Our target is a DUF1801 domain-containing protein from an unclassified Anderseniella. Its site is mostly helical, with some loop residues, and mixes aromatic side chains with polar and charged ones.

Here is the target sequence: MKLQAISNQAFRDRKVRQVFDSFDEPVRERLLQLREMILDEAARNPEIGELQETLKWGQPSYLPVKPRIGTTIRLDRHSTDAGKIGFYFNCNSSLADDYQQFYPGVFEYEGRRAILIGVDGPVPEQALRHCIALALTYHLNKKR

And here is our starting binder, a nanobody: EVQLVESGGGLVQAGGSLRLSCVASGITISSRIMAWYRQPPGNERDWVATISRGSTYYADSVKGRFTVSRDNAKNTLYLQMNSLEPEDTATYYCWDAKSKIWGQGTLVTVSS

Here is the predicted structure of the unmutated complex.
Amino acid sequence: MKLQAISNQAFRDRKVRQVFDSFDEPVRERLLQLREMILDEAARNPEIGELQETLKWGQPSYLPVKPRIGTTIRLDRHSTDAGKIGFYFNCNSSLADDYQQFYPGVFEYEGRRAILIGVDGPVPEQALRHCIALALTYHLNKKR
Amino acid sequence: EVQLVESGGGLVQAGGSLRLSCVASGITISSRIMAWYRQPPGNERDWVATISRGSTYYADSVKGRFTVSRDNAKNTLYLQMNSLEPEDTATYYCWDAKSKIWGQGTLVTVSS
């Protein structure tokens, strides 16, 4: 674990930090890993711009501050499977279809609203980073 | 009538390099999300690399060895493959996300 990653994990919203702190391990560690990917992807893509990190229905949620750029990503433990966490996205969007078309056989899904990620084992990080970018630029991509 | 035509495949020894080309017609590729996939003999199609306007993404098995790029003047997508391994043997396909069109593929065989 690198000191650089710790410094990039600063929370601006105390209530969001409290939600992350409330998770048991290994769920907490995996969710923080996903949070870092989301923040990193926005930081390196000027089309995304600044993100708002807040709670929606008690879940850490991420959306570009500028309107009409992307759609909300939400992170949470899975409600019934302790071995999984959820990367949640807008079920009324085309994202579920887009993800499956870009990355056939790479992810496990729950309906049209979540990629399910194991609390243990490897994460297909590069594919997931692109899925983050697709969600956070969703409206931009629809316009072109 | 989008068309994608791959070329540059062939037989190469392990450790070698190849560059694949995907020439596009019916679209302008400069800002599109495009990808390379591969299908090893007798197996399912696997994702290899994606290029988007601001970023590139790579499957873990090829990251550091493969580079996706494009030449907008030639309307061509490239896949530079270095340090090739026998496990890279596959038919390689170019794909355009918006049109959902695939190329016909180019065979890469890596011998030990």

We number each chain sequentially, without an antibody scheme. All structures and binding effects here are computed, and none has been checked by experiment.

At the outset, the binder's I33, Y37, W95 and A97 gather around the target's F102. Framework W47 lies against target Y103, Q126 and A127, while CDR2 reaches target E41, E47 and H130. Each trial mutates the best binder so far, which we call the template, and is compared with it.

We begin with I33V in CDR1 and A97I in CDR3, where both original residues touch target F102. The result is a large predicted loss. The binder can no longer be placed reliably, so we can only suspect that reshaping both sides spoils the fit around that ring.

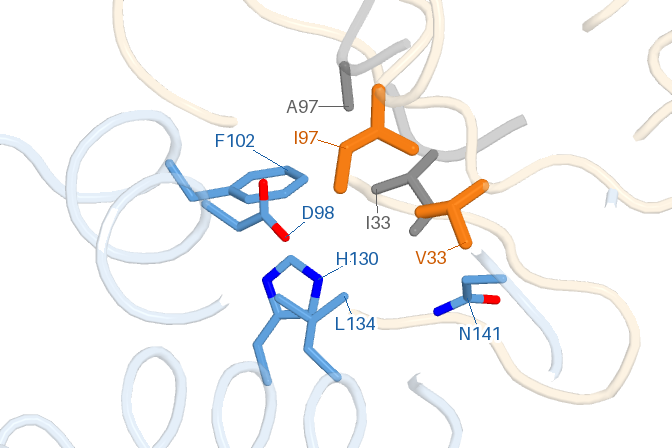
I33V and A97I are shown near target F102 and L134, with old side chains gray, new ones orange and target residues blue. In every panel, a dashed line is a polar contact in that particular model; some don't hold up in repeat predictions, and the text doesn't count them.

Trial 2 makes S31A, at a CDR1 serine that only grazes target R144. This is predicted to be neutral, and the template stays. Alanine grazes R144 too, suggesting that the hydroxyl contributes little.

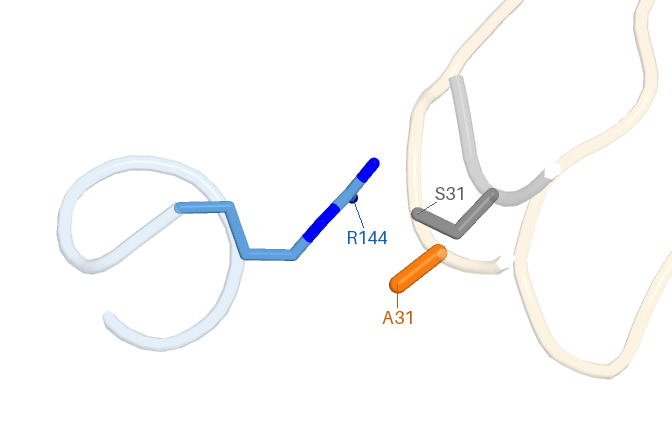
S31A is shown beside target R144.

Trial 3 pairs S55I in CDR2 with K98W in CDR3. The serine brushes target R44, and the lysine hydrogen-bonds to the backbone of target R144. Computed binding goes up, and we keep both. I55 now rests against R44 and W98 against R144. Nonpolar contact along these long arginines may help, though we cannot separate the two contributions.

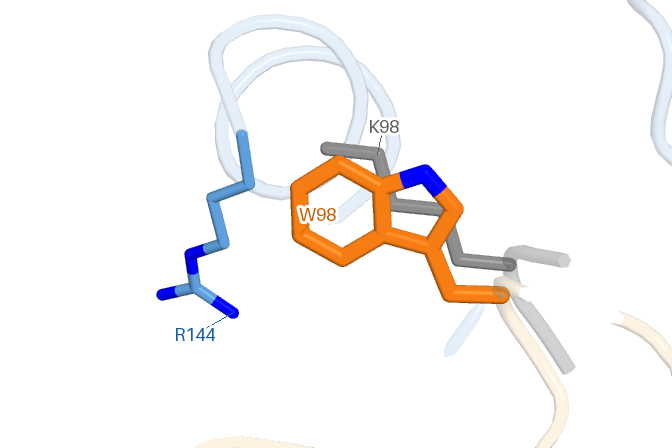
K98W is shown with target R144.

Next come S52D and R53Y in CDR2. S52 has no stable partner, while R53 forms a salt bridge with target E47 but sits near the like-charged target R144. The pair is predicted to improve binding and joins the template. D52 hydrogen-bonds to target H130 and forms a salt bridge with R144, and Y53 lies against E47 and R144. A better charge match is one plausible reason.

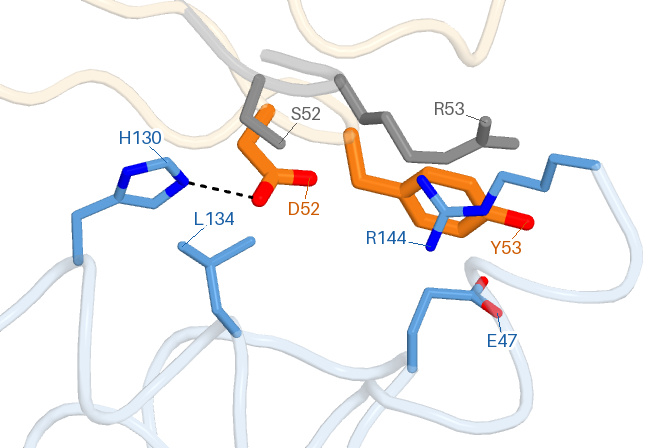
S52D and R53Y appear with target E47, H130 and R144.

Trial 5 is I55W, at an isoleucine now nestled against target R44 and N45. Computed binding falls sharply. Tryptophan touches the same residues, but binder Y53 leaves target E47, and binder Y58 loses a backbone hydrogen bond to target Q126. The larger ring probably displaces the surrounding loop.

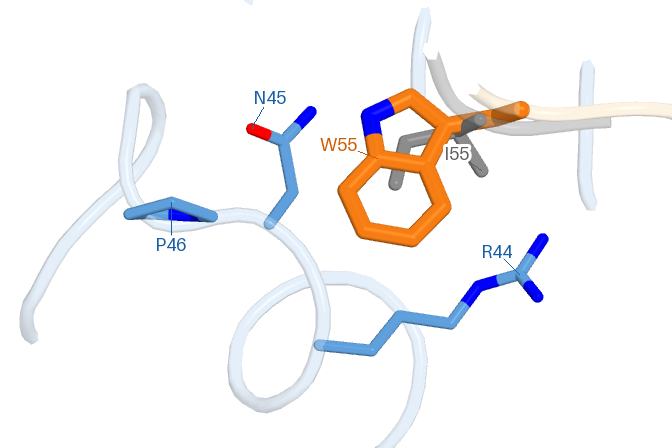
I55W is shown beside target R44, N45 and P46.

Trial 6 combines S31G and W98D. The serine skims target R144, and the tryptophan leans on it. We get a predicted gain and carry both forward. G31 still only skims R144, and binder D98 has no lasting partner, so contacts do not explain the result. Glycine's backbone freedom, or negative charge in the arginine's vicinity, might contribute.

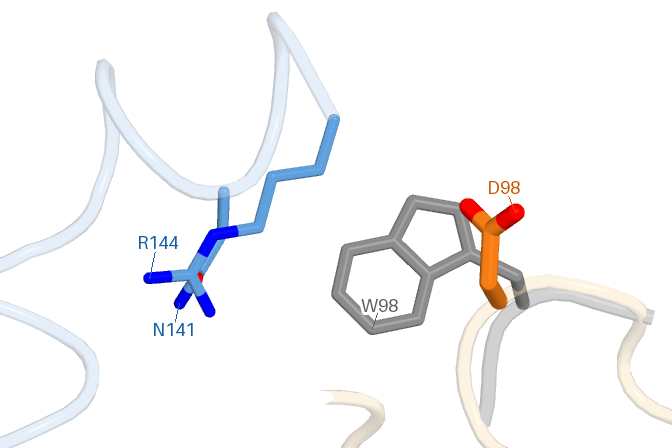
W98D appears with target N141 and R144.

Now consider D52Y and Y53G, replacing the aspartate bonded to target H130 and the tyrosine against target E47. These are predicted to be strongly deleterious. Y52 hydrogen-bonds to target E47, T137 and N141, while G53 holds nothing steadily. The new bonds apparently cannot replace those lost, including one from binder T50 to target Y103.

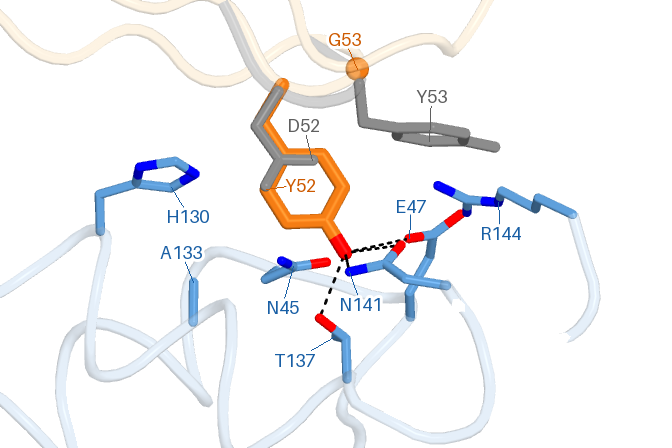
D52Y and Y53G are shown among target E47, H130, T137 and N141.

Trial 8 makes I33Q and, in CDR3, W95Y. Both old residues contact target F102, and W95 also meets target Q101. The predicted loss is large. Q33 still touches F102, but Y95 leaves it and hydrogen-bonds to Q101, while binder K100 loses its own bond there. The phenylalanine likely prefers a fuller nonpolar surround.

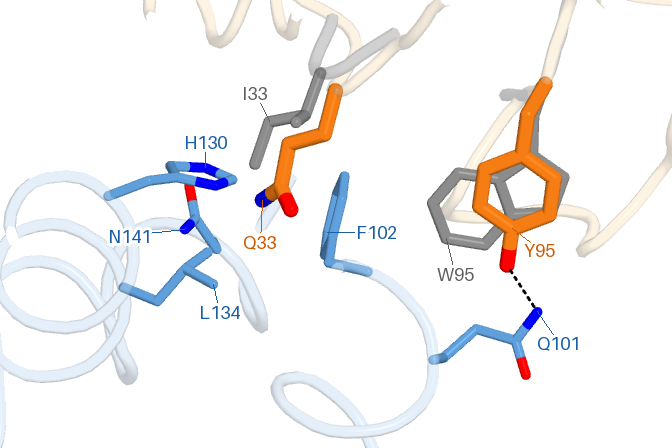
I33Q and W95Y appear with target Q101 and F102.

In trial 9, T50N replaces the CDR2 threonine that hydrogen-bonds to target Y103. This alone is predicted to impair binding severely. No dependable arrangement of the complex emerges, but asparagine's longer, differently shaped side chain may not fit here.

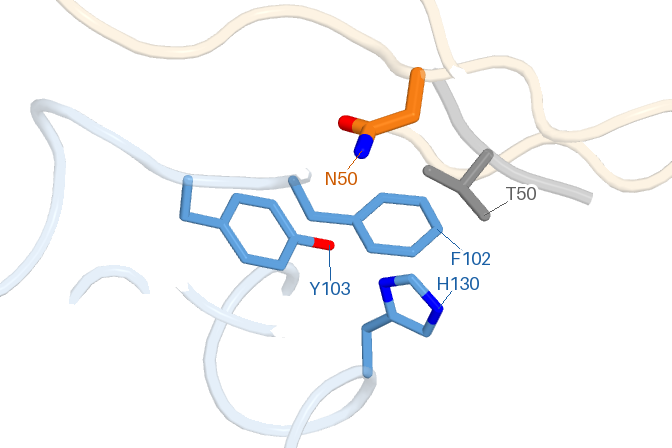
T50N is shown near target F102, Y103 and H130.

Trial 10 brings D52T and, in CDR3, K100S, at residues that hydrogen-bond to target H130 and Q101, respectively. Computed binding drops steeply. The binder's placement is too uncertain to read contacts from, and losing either bond could be responsible.

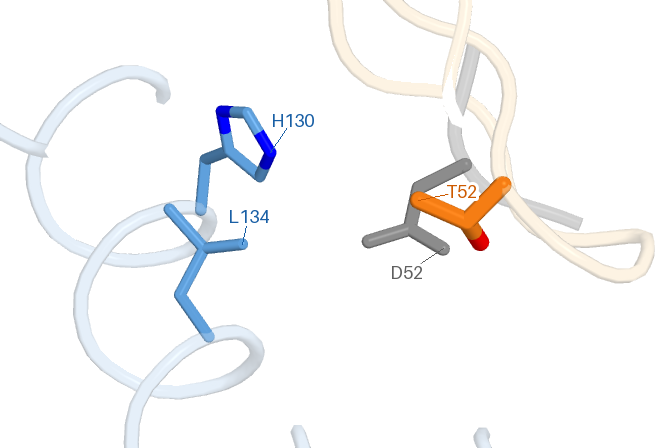
D52T appears beside target H130 and L134.

Trial 11 tries D52L with Y58A in CDR2. The aspartate bonds to target H130, and the tyrosine's backbone to target Q126. We see a large predicted loss. Both replacements make only glancing contact, and binder T50 loses its bond to target Y103. Leucine resembles aspartate in size, so polarity may matter, although Y58A could equally be the cause.

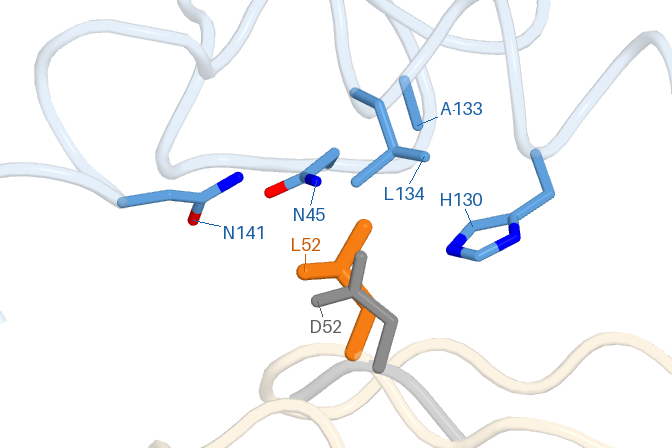
D52L is shown among target N45, H130, A133 and N141.

Trial 12 is Y53R, exchanging the tyrosine against target E47 for the original arginine. It is predicted to be beneficial and becomes the template. This time the arginine lies along target L140 and hydrogen-bonds to N141, and binder G31 gains a backbone bond to target R144. These contacts seem to outweigh the nearby like charge of R144. A residue's value can evidently depend on the neighbors that have changed around it.

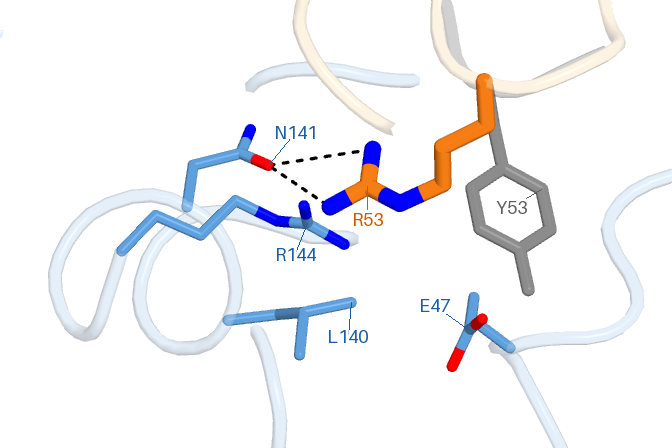
Y53R appears with target E47, L140, N141 and R144.

Then we have R32Y in CDR1 with R53I. R32 scarcely reaches target R144, while R53 engages target L140 and N141. Computed binding goes far down. Y32 finds no regular partner, I53 turns to target E47, and the G31 backbone bond disappears. Undoing the arginine's network is a likely cause.

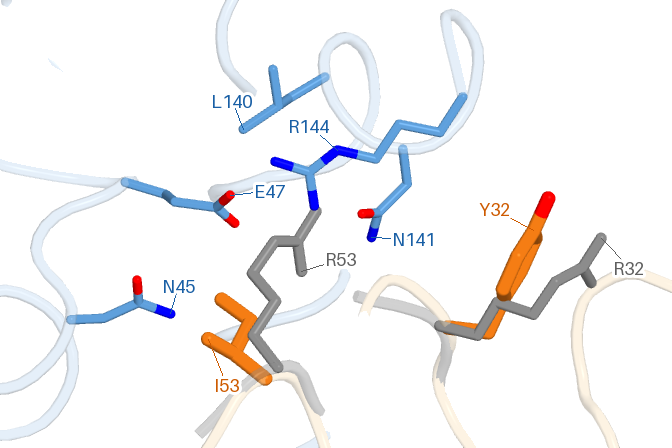
R32Y and R53I are shown with target E47, L140, N141 and R144.

Trial 14, A97M, lengthens the alanine that touches target F102. Predicted binding is essentially unchanged, so we keep alanine. Methionine reaches the target's D98 and L134 as well as F102. Perhaps the cost of ordering a flexible chain offsets the added contact.

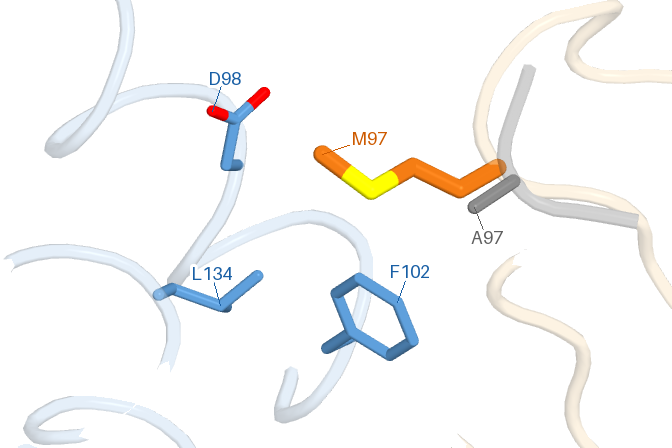
A97M appears with the target's D98, F102 and L134.

Trial 15 makes D52G and D98E in the binder. D52 bonds to target H130, and binder D98 now just brushes target R144. The pair is predicted to impair binding greatly. No trustworthy pose results, and removing the H130 partner seems a likelier cause than lengthening a peripheral acid.

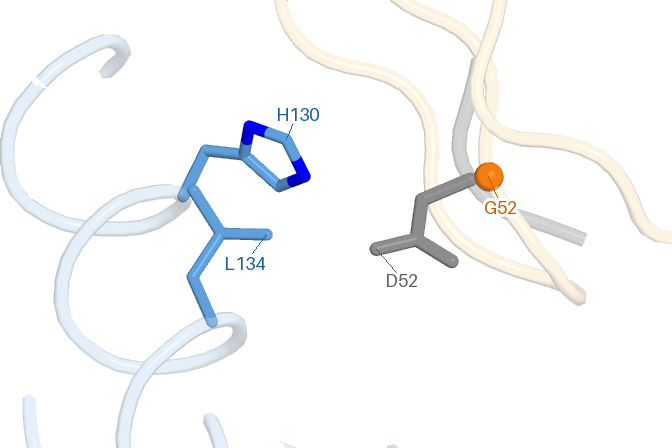
D52G is shown near target H130 and L134, with the variant laid onto the earlier design's pose.

Trial 16 combines S30H in CDR1 with Y57F in CDR2. S30 has no consistent contact, whereas Y57 hydrogen-bonds to target E41 and lies over R129 and H130. A large predicted loss follows. H30 remains unengaged, and F57 keeps the ring contacts without the E41 bond. That points toward the hydroxyl, without ruling out S30H.

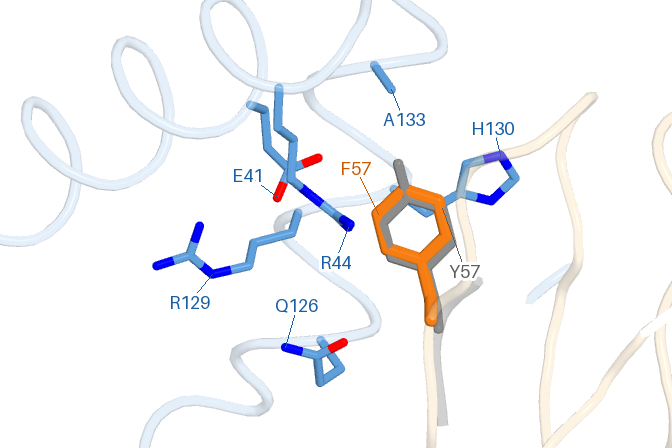
Y57F appears with target E41, R129 and H130.

In trial 17, I33T and R53G alter the isoleucine on target F102 and the arginine at target L140 and N141. Computed binding goes down. T33 still meets F102, but G53 loses hold of the target, and the G31 bond to target R144 goes too. Again, the arginine's network probably matters.

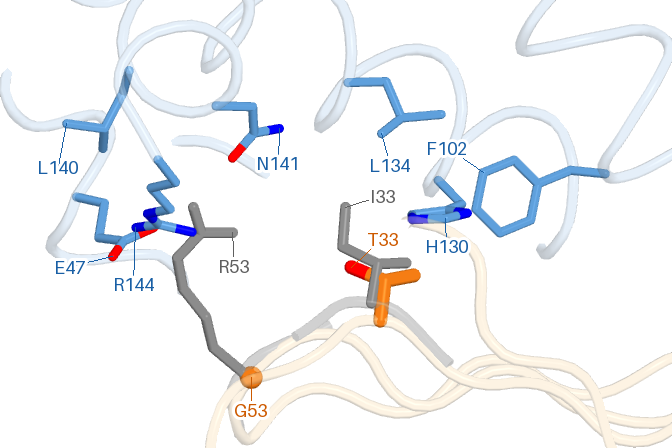
I33T and R53G are shown with target F102, L140, N141 and R144.

Trial 18 pairs T50A with D52E. Both old residues touch target H130, with D52 hydrogen-bonding to it and T50 to target Y103. The combination is predicted to be highly deleterious. E52 bonds to target H130, T137 and N141, but A50 hardly reaches its neighbors. The missing hydroxyl, or strain from the longer acid, may outweigh the extra bonds.

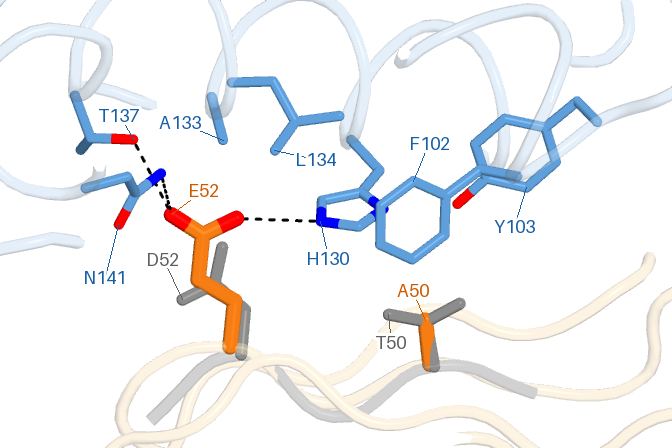
T50A and D52E appear with target Y103, H130, T137 and N141.

The best design overall is therefore the template from trial 12, with a large predicted gain over the start. It carries S31G, S52D, S55I and K98D, with arginine restored at position 53.

Here is its sequence: EVQLVESGGGLVQAGGSLRLSCVASGITISGRIMAWYRQPPGNERDWVATIDRGITYYADSVKGRFTVSRDNAKNTLYLQMNSLEPEDTATYYCWDADSKIWGQGTLVTVSS

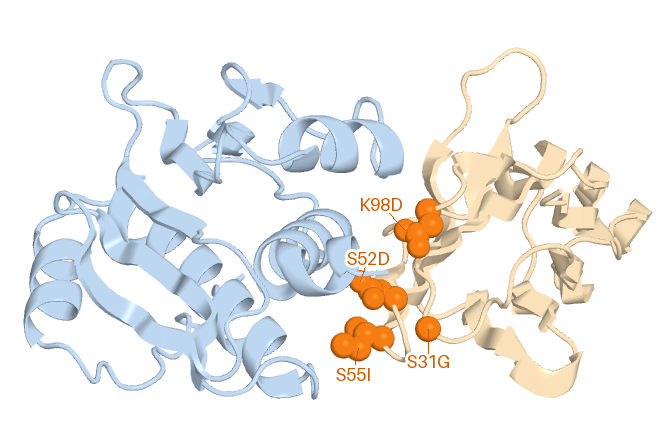
The whole final complex has the target in pale blue and the binder in pale orange, with side chains that differ from the start as orange spheres.

So what does this target want? The predictions favor a nonpolar cradle for its F102, built from binder I33, Y37, W95 and A97, with binder W47 against its Y103 and binder K100 bonded to its Q101. In CDR2 they favor precisely placed polar groups: T50 for target Y103, D52 for H130, R53 for N141 and Y57 for E41. The case for T50 and R53 includes single mutations, while that for D52 and Y57 rests on paired ones.

At the edges, the predictions favor a medium-sized hydrophobic residue at binder position 55, and glycine at 31 together with aspartate at 98. They argue against tryptophan at 55, against making the cradle more polar, and against trading the established CDR2 hydrogen bonds for new contacts elsewhere.